The target is an acyl carrier protein from Micromonospora.

Target sequence: MSATTWPAPFEAILRRYLAAVSTDEDVPAEPLVDLGLDSLRATALLTELEKEFGVDFGDEVLDPALFSSAGHMWTVVQGLMGDSSSRAPQ

Starting antibody Fv, numbered sequentially along each chain: VH: QVQLVQSGAEVKKPGSSVKVSCKASGYSSDRVDLSWVRQAPGQGLEYLGYIFPLIGLINYNDKFKGRVTITADKSTSTAYMELSSLRSEDTAVYYCAREDFSLTEPSKQVWGQGTMVTVSS VL: DVVMTQSPLSLPVTLGQPASISCRSSQSLLDVNGNNILYWFQQRPGQSPRRLIYKASNLDSGVPDRFSGSGSGTDFTLKISRVEAEDVGVYYCMQHQQHPLTFGQGTKLEIK

Predicted starting complex, target first:
């Protein structure tokens, strides 16, 4: 697993909501619930990711697979950014 | 039009178990936060645990030391709470409460009607 | 566990007068986004609880605007600007910032 698979802003946001991951270790490839995520933090995490990356987590991506690993969550975010790339420039 | 209907009142002997059901109408169980709360006669509210299938989370109040088991059956939209090794102090009304997961709107919270469980010898 | 302490535990109020209920937590209820993860519930006699306020200050759908919530961190207040007969019941605060969810002891509001 490579830490270069996602950008620093994603990792910074993710780490705020994963209480079981210490600051001096890589984010494990485990389900996020096993890393300390709960229902309240899941809402805050997704909301913050929407704000940071300009994406919208729609019903099609809100399923258990989204939370199966940090890598998978990033893949979903990245895919959603691709959908929004056709919008007006910033 | 969200409703939670719980199973009927039960009278149990100490040392036995009780399983309370909570059936929801018209919902995906993957996106709901479902909690179990009890209230002893004349007392306040006490949390037992919850299930949040979207992230695969089941949390229990450690006060009950593994006597509580929470399960869900998605095919029937029914959740269950089982309390084992019953004691007289477990006499209470048991409630289920549900909140839909939503990022865009404050979700509505709904409570079941309550299930009276009486533990007496 | 986060201890939630309500005061008063019994609150007799004259119809049409304001009521105020305090809730104090043993730890801060602020999350990383500055939201206070504190909720208020009403339980009318013989009924299931009903959520009134979410995240300290936001009214749930269908809750009259005579109810309001305020506070931050460890000190929170539920206010009823003008008490009506239908407001009789027990009021609970609850936190969900930390597992397990914990409730205050309840405040019984009565018309005197």
């Amino acid at each position: 697993m490579s830490a270069t698979t996602w950008p620093a802003p994603f990792e910074a946001i993710l780490r705020r909501y994963l209480a079981a991951v210490s600051t001096d270790e890589d984010v494990p490839a485990e389900p996020l619930v096993d890393l300390g995520l709960d229902s309240l933090r899941a809402t805050a995490l997704l909301t913050e990711l929407e704000k940071e990356f300009g994406v919208d987590f729609g019903d099609e991506v809100l399923d258990p697979a989204l939370f199966s690993s940090a890598g998978h969550m990033w893949t979903v975010v990245q895919g959603l950014m691709g959908d929004s790339s056709s919008r007006a420039p910033q | 039009q969200v409703q939670l209907v719980q199973s009927g009142a039960e009278v149990k002997k100490p040392g036995s178990s009780v399983k309370v059901s909570c059936k929801a109408s018209g919902y995906s169980s993957d996106r709901v936060d479902l909690s179990w709360v009890r209230q002893a006669p004349g007392q306040g509210l006490e949390y037992l645990g919850y299930i949040f299938p979207l992230i695969g989370l089941i949390n229990y109040n450690d006060k009950f030391k593994g006597r509580v088991t929470i399960t869900a059956d998605k095919s029937t939209s029914t959740a269950y709470m089982e309390l084992s090794s019953l004691r007289s102090e477990d006499t209470a009304v048991y409630y289920c409460a549900r909140e839909d997961f939503s990022l865009t709107e404050p979700s509505k919270q709904v409570w079941g009607q309550g299930t009276m469980v009486t533990v007496s010898s | 566990d986060v201890v939630m302490t309500q005061s008063p535990l019994s609150l007799p109020v004259t119809l049409g007068q304001p009521a105020s209920i305090s809730c104090r937590s043993s730890q801060s209820l602020l999350d990383v986004n500055g939201n206070n993860i504190l909720y208020w519930f009403q339980q009318r006699p013989g009924q299931s609880p009903r959520r009134l306020i979410y995240k300290a200050s936001n009214l749930d759908s269908g809750v009259p605007d005579r109810f309001s919530g305020s506070g931050s961190g460890t000190d929170f207040t539920l206010k009823i600007s003008r008490v009506e007969a239908e407001d009789v019941g027990v009021y609970y605060c609850m936190q969900h910032q930390q597992h397990p969810l914990t409730f205050g002891q309840g405040t019984k509001l009565e018309i005197k």

All structures and binding effects described here come from computation, not from experiment.

## Heavy-chain R31Y + L57N

What happens when arginine becomes tyrosine and leucine becomes asparagine? The predicted effect of R31Y + L57N is strongly negative. In the starting design, heavy-chain R31 forms a salt bridge and a backbone hydrogen bond with target D59, while heavy-chain L57 rests against target V33 and D38. The mutant cannot be placed reliably, and either the lost charge or the lost nonpolar surface could be responsible.

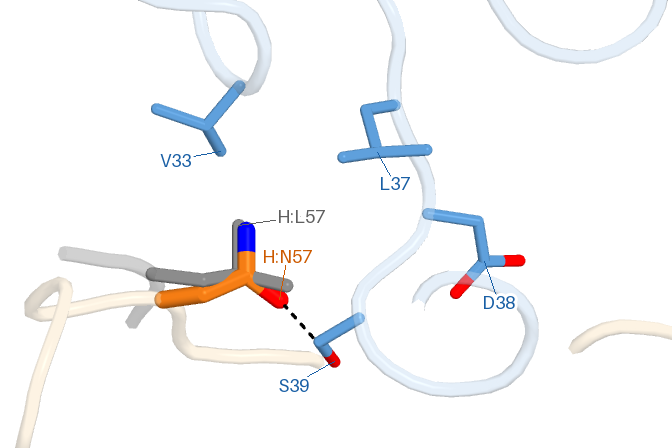
Heavy-chain L57N, with the old side chain gray, the new one orange, and target V33, L37, D38 and S39 blue. The close-ups each come from a single predicted structure, whose polar contacts are dashed; some don't hold up in repeat predictions, and the text doesn't count them.

## Heavy-chain F52Y

Does one added hydroxyl matter? F52Y is computed to be highly unfavorable. Heavy-chain F52 lies against target S39. The site may lack room or a partner for the hydroxyl, but the mutant's position is too uncertain to tell.

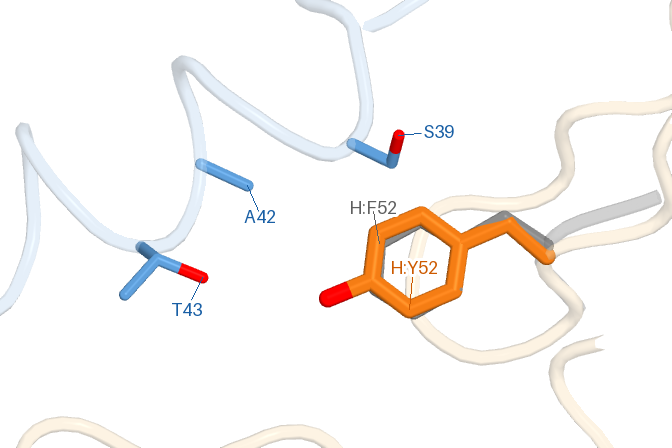
Heavy-chain F52Y beside target S39, A42 and T43.

## Heavy-chain R31L + F101L

Can leucine stand in for both arginine and phenylalanine? R31L + F101L has a large negative predicted effect. Heavy-chain F101 covers target A42, T43, L46 and L62, a mostly nonpolar patch. Leucine offers less surface there and cannot form a salt bridge at heavy-chain position 31. No dependable complex emerges, and the two effects cannot be separated.

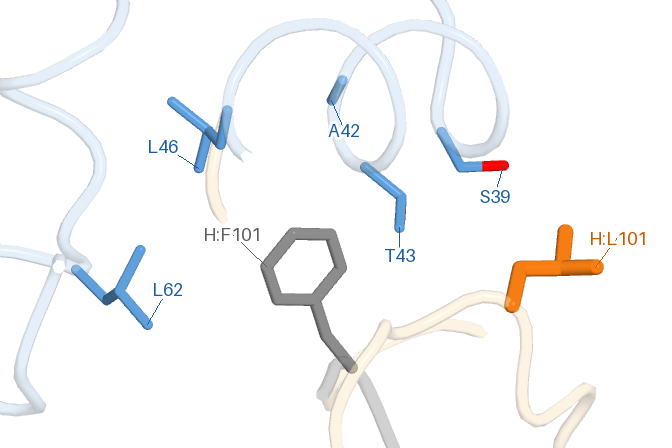
Heavy-chain F101L, overlaid on the earlier pose, near target A42, T43, L46 and L62.

## Heavy-chain I55L

What if a side chain's branch point moves? I55L is computed to be about neutral. Heavy-chain L55 keeps isoleucine's contacts with target L37, D38 and F67 and adds A42, suggesting that either aliphatic shape fits. The mutation is not carried forward.

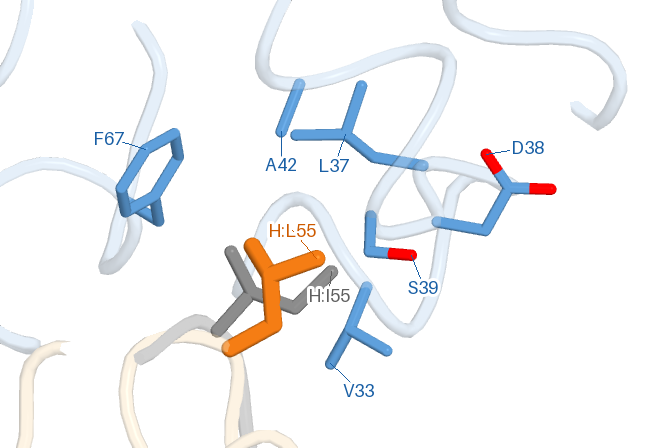
Heavy-chain I55L among target L37, D38, A42 and F67.

## Heavy-chain F101Q

How does an amide fare in place of a ring? The predicted effect of F101Q is negative. Glutamine is probably a poorer match than phenylalanine for nonpolar target A42, L46 and L62, although its own contacts cannot be assigned with confidence.

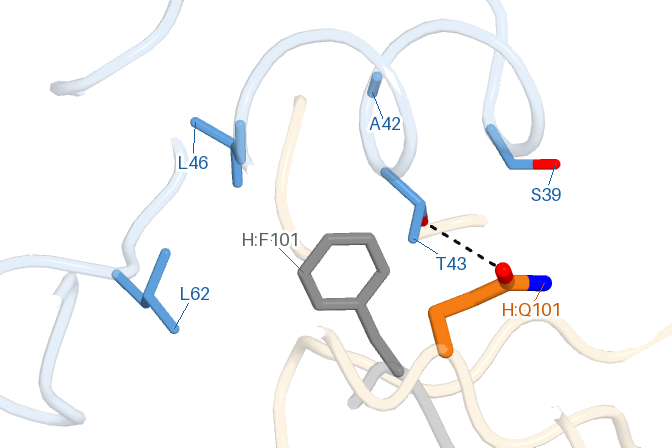
Heavy-chain F101Q with target A42, T43, L46 and L62.

## Heavy-chain F52K + P53L

What comes of changing two neighbors in CDR-H2? F52K + P53L is computed to be very unfavorable. Heavy-chain F52 meets target S39, while heavy-chain P53 only grazes target P64. The mutant has no trustworthy placement. Burying a charge or removing proline's restraint on the loop could each be costly.

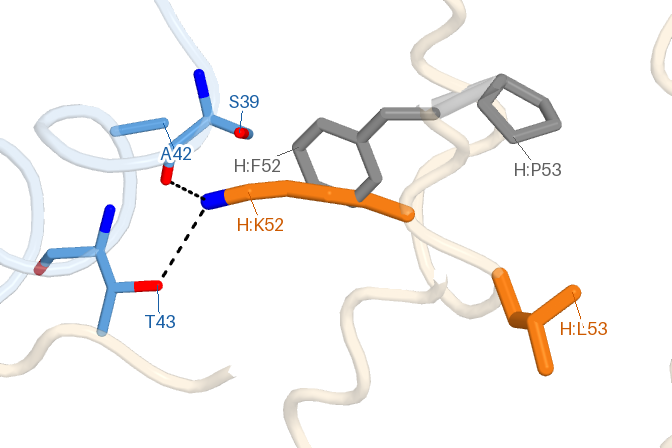
Heavy-chain F52K + P53L near target S39, A42 and T43.

## Heavy-chain G56W

What if the smallest residue becomes the largest? G56W has a negative predicted effect. Heavy-chain G56 makes only marginal contact with target V33, and the mutant's geometry is uncertain, so contacts do not explain the result. The loop may need glycine's flexibility.

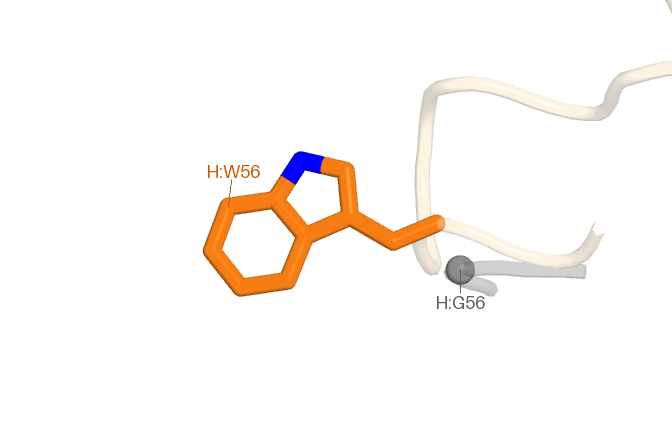
Heavy-chain G56W overlaid on the earlier pose, with no target residue near enough to draw.

## Heavy-chain R31N + I55L

How does the isoleucine-to-leucine swap behave alongside an asparagine at position 31? The predicted effect of R31N + I55L is strongly negative, and the complex cannot be modelled reliably. Since I55L alone is neutral, R31N is the likely cause, perhaps because asparagine has no charge to pair with target D59.

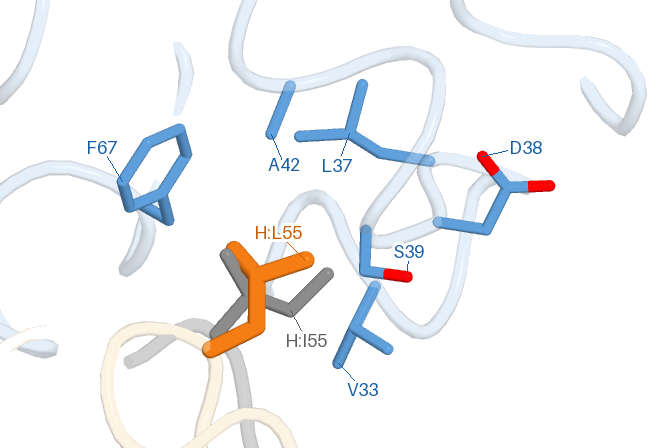
Heavy-chain I55L beside target L37, D38, A42 and F67.

## Heavy-chain R31K + L54H

What if position 31 keeps its charge while position 54 becomes histidine? R31K + L54H is computed to be highly unfavorable. Lysine may not reproduce arginine's hydrogen bonding to target D59, and histidine replaces a leucine lying against target D63 and F67. The mutant's contacts are uncertain, and either mutation could be responsible. The starting sequence remains the best design so far.

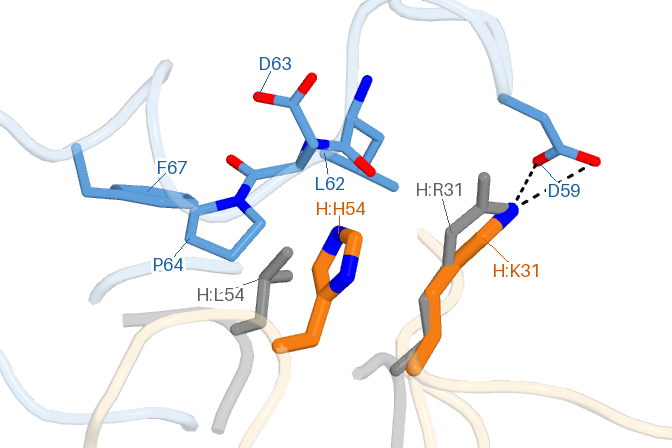
Heavy-chain R31K + L54H with target D59, L62, D63, P64 and F67.

## Heavy-chain D33E

Does lengthening an acid by one carbon make a difference? The predicted effect of D33E is positive. Heavy-chain D33 scarcely reaches target S39, whereas glutamate forms a hydrogen bond with it, presumably thanks to the extra length. This mutant becomes the best design so far.

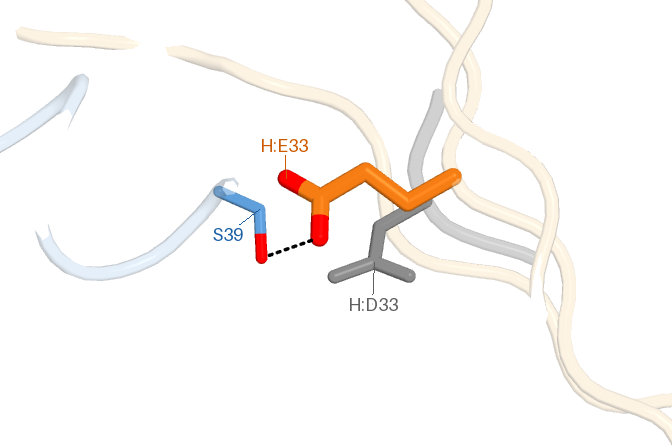
Heavy-chain D33E next to target S39.

## Heavy-chain L54H

What does histidine at position 54 do as the only new mutation? Added to the D33E design, L54H is computed to be very unfavorable. Leucine's packing against target D63, P64 and F67 gives way to a hydrogen bond with the backbone of target L62. Elsewhere, light-chain Q97 gains hydrogen bonds to target R41, while heavy-chain I55 loses contact with target D38. The new polar contacts apparently cannot repay the lost packing.

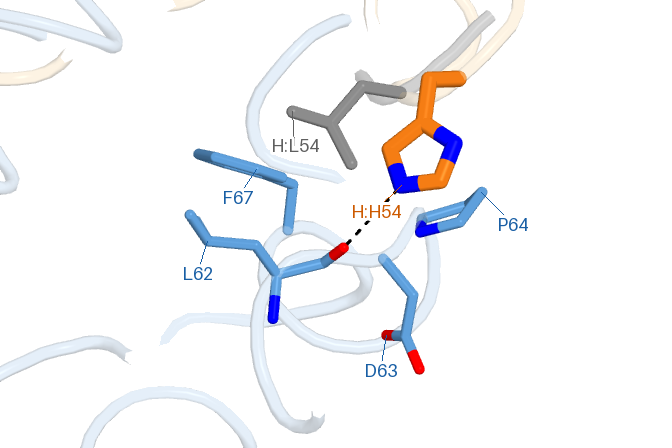
Heavy-chain L54H near target L62, D63, P64 and F67.

## Heavy-chain F52H

Can a smaller, more polar ring serve at position 52? F52H has a strongly negative predicted effect. Phenylalanine sits against target S39, but the histidine mutant yields no reliable arrangement. Together with the tyrosine result, this suggests that the site prefers a nonpolar ring.

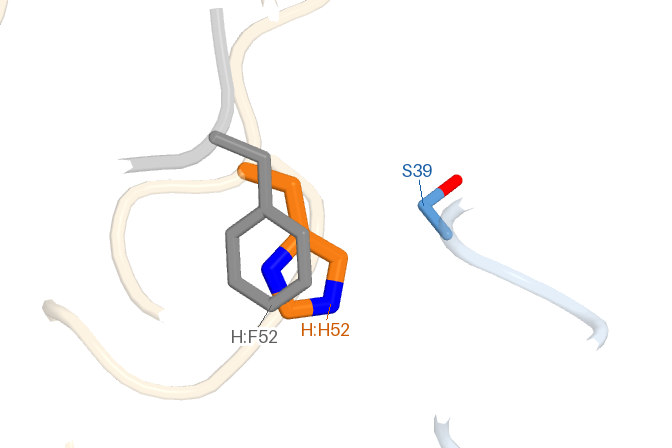
Heavy-chain F52H beside target S39.

## Heavy-chain D30K

What follows a charge reversal in CDR-H1? D30K is computed to be favorable. Heavy-chain D30 touches target P64, whereas lysine lies along target L62 and hydrogen-bonds to the backbone of target D59 and L62. A positive charge plausibly suits this acidic loop. Heavy-chain R31 also gains a salt bridge with target E50, although heavy-chain F101 and L103 lose some packing. D30K joins D33E in the best design so far.

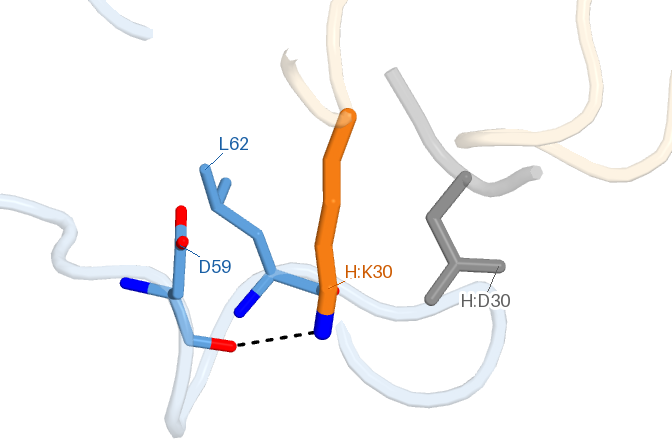
Heavy-chain D30K with target D59 and L62, the old binder overlaid on the new pose.

## Light-chain H96L

Would leucine suit this CDR-L3 position? The predicted effect of H96L is strongly negative. Light-chain H96 rests on target L40, but leucine merely brushes target R41. Heavy-chain Y50 also loses its hydrogen bonds and packing with target S39, so the cost seems to extend across both chains, despite new contacts elsewhere.

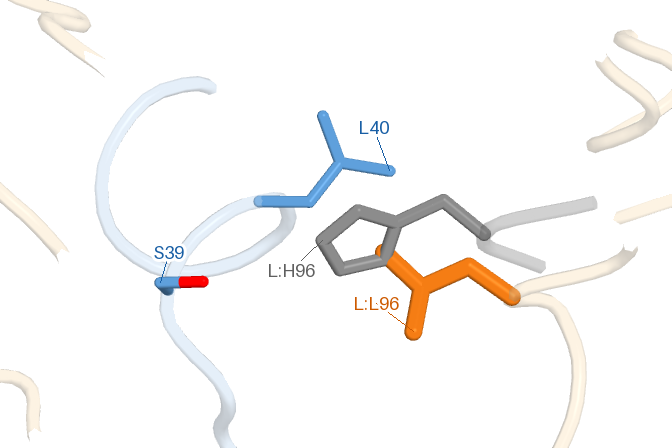
Light-chain H96L near target S39 and L40.

## Heavy-chain L54H + I55F

How do rings fare at two adjacent aliphatic positions? L54H + I55F is computed to be highly unfavorable. Heavy-chain L54 and I55 together cover target L37, D38, A42, L62, D63 and F67, and the mutant cannot be positioned convincingly. L54H is already costly alone, so the contribution of I55F is unknown.

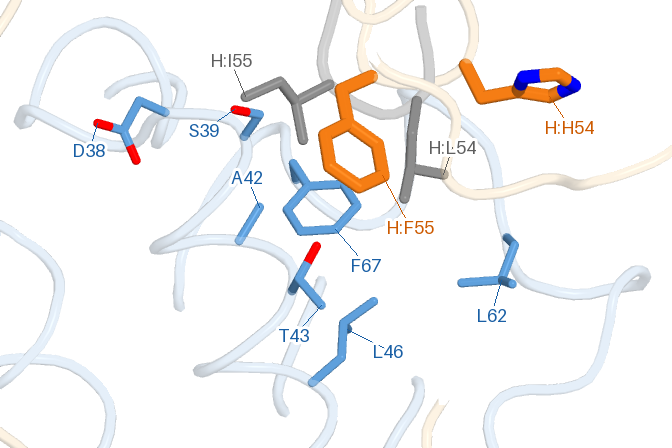
Heavy-chain L54H + I55F, overlaid on the earlier pose, with target D38, A42, L62 and F67.

## Heavy-chain L57F + L103N

What if one leucine turns aromatic and another polar? L57F + L103N has a positive predicted effect. Heavy-chain L57 now contacts only target D38, and phenylalanine also reaches target V33. Heavy-chain L103 has no consistent partner, while asparagine just skims target E50 and D56. Light-chain H99 also gains contact with target D38. Broader packing or less exposed nonpolar surface may help, but neither mutation is tested alone. Both are carried forward.

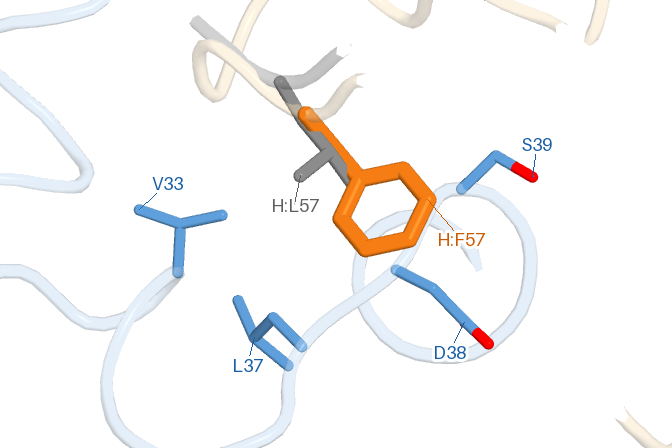
Heavy-chain L57F beside target V33, L37, D38 and S39.

## Heavy-chain R31I

With lysine next door, can position 31 be nonpolar? R31I is computed to be very unfavorable. Arginine forms a salt bridge with target E50 and a hydrogen bond to the backbone of target F57. Isoleucine can make neither, and settles against target T43, L46 and T47. The binder shifts, and heavy-chain K30 loses its hydrogen bonds to the target, suggesting that arginine anchors this loop.

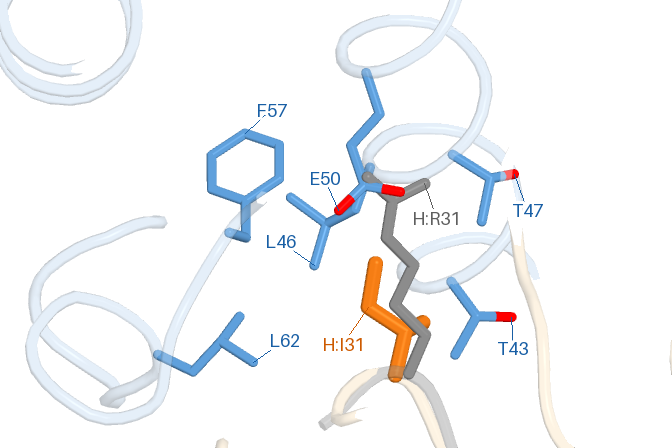
Heavy-chain R31I with target T43, L46, T47, E50 and F57, the old binder overlaid on the new pose.

## What the predictions favor

The best design overall carries heavy-chain D30K + D33E + L57F + L103N. Their combined predicted effect is strongly positive, and the interface is modelled with confidence.

Final sequence: VH: QVQLVQSGAEVKKPGSSVKVSCKASGYSSKRVELSWVRQAPGQGLEYLGYIFPLIGFINYNDKFKGRVTITADKSTSTAYMELSSLRSEDTAVYYCAREDFSNTEPSKQVWGQGTMVTVSS VL: DVVMTQSPLSLPVTLGQPASISCRSSQSLLDVNGNNILYWFQQRPGQSPRRLIYKASNLDSGVPDRFSGSGSGTDFTLKISRVEAEDVGVYYCMQHQQHPLTFGQGTKLEIK

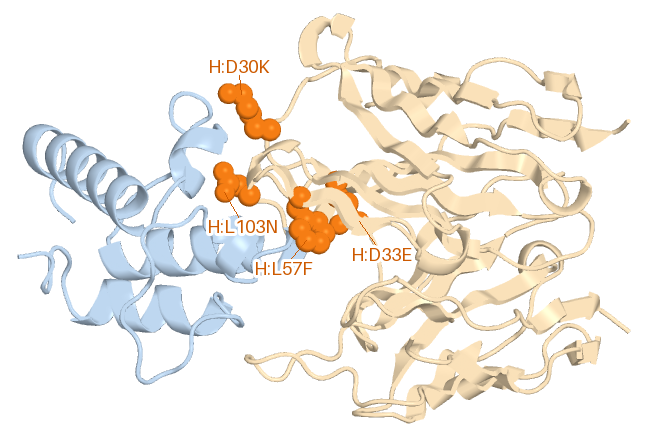
The final complex, with the target pale blue, the binder pale orange and the mutated side chains as orange spheres.

Facing the acidic region around target E50 and D59, the predictions favor long, positive hydrogen-bond donors: heavy-chain K30 and R31. At target S39, they favor hydrogen bonds from heavy-chain E33 and Y50, with the nonpolar ring of F52 alongside.

The surface around target V33, L37, L62 and F67 suits nonpolar heavy-chain residues: leucine at 54, isoleucine or leucine at 55, and phenylalanine at 57, the last tested only with L103N. Heavy-chain F101 and light-chain H96 cover target L40, while light-chain V32 and N33 meet target Y17.

The predictions argue against polar replacements at heavy-chain 52, 54 and 101, tryptophan at heavy-chain 56, and leucine at light-chain 96. They also favor leaving heavy-chain R31 in place, since every mutant lacking it is computed to be highly unfavorable.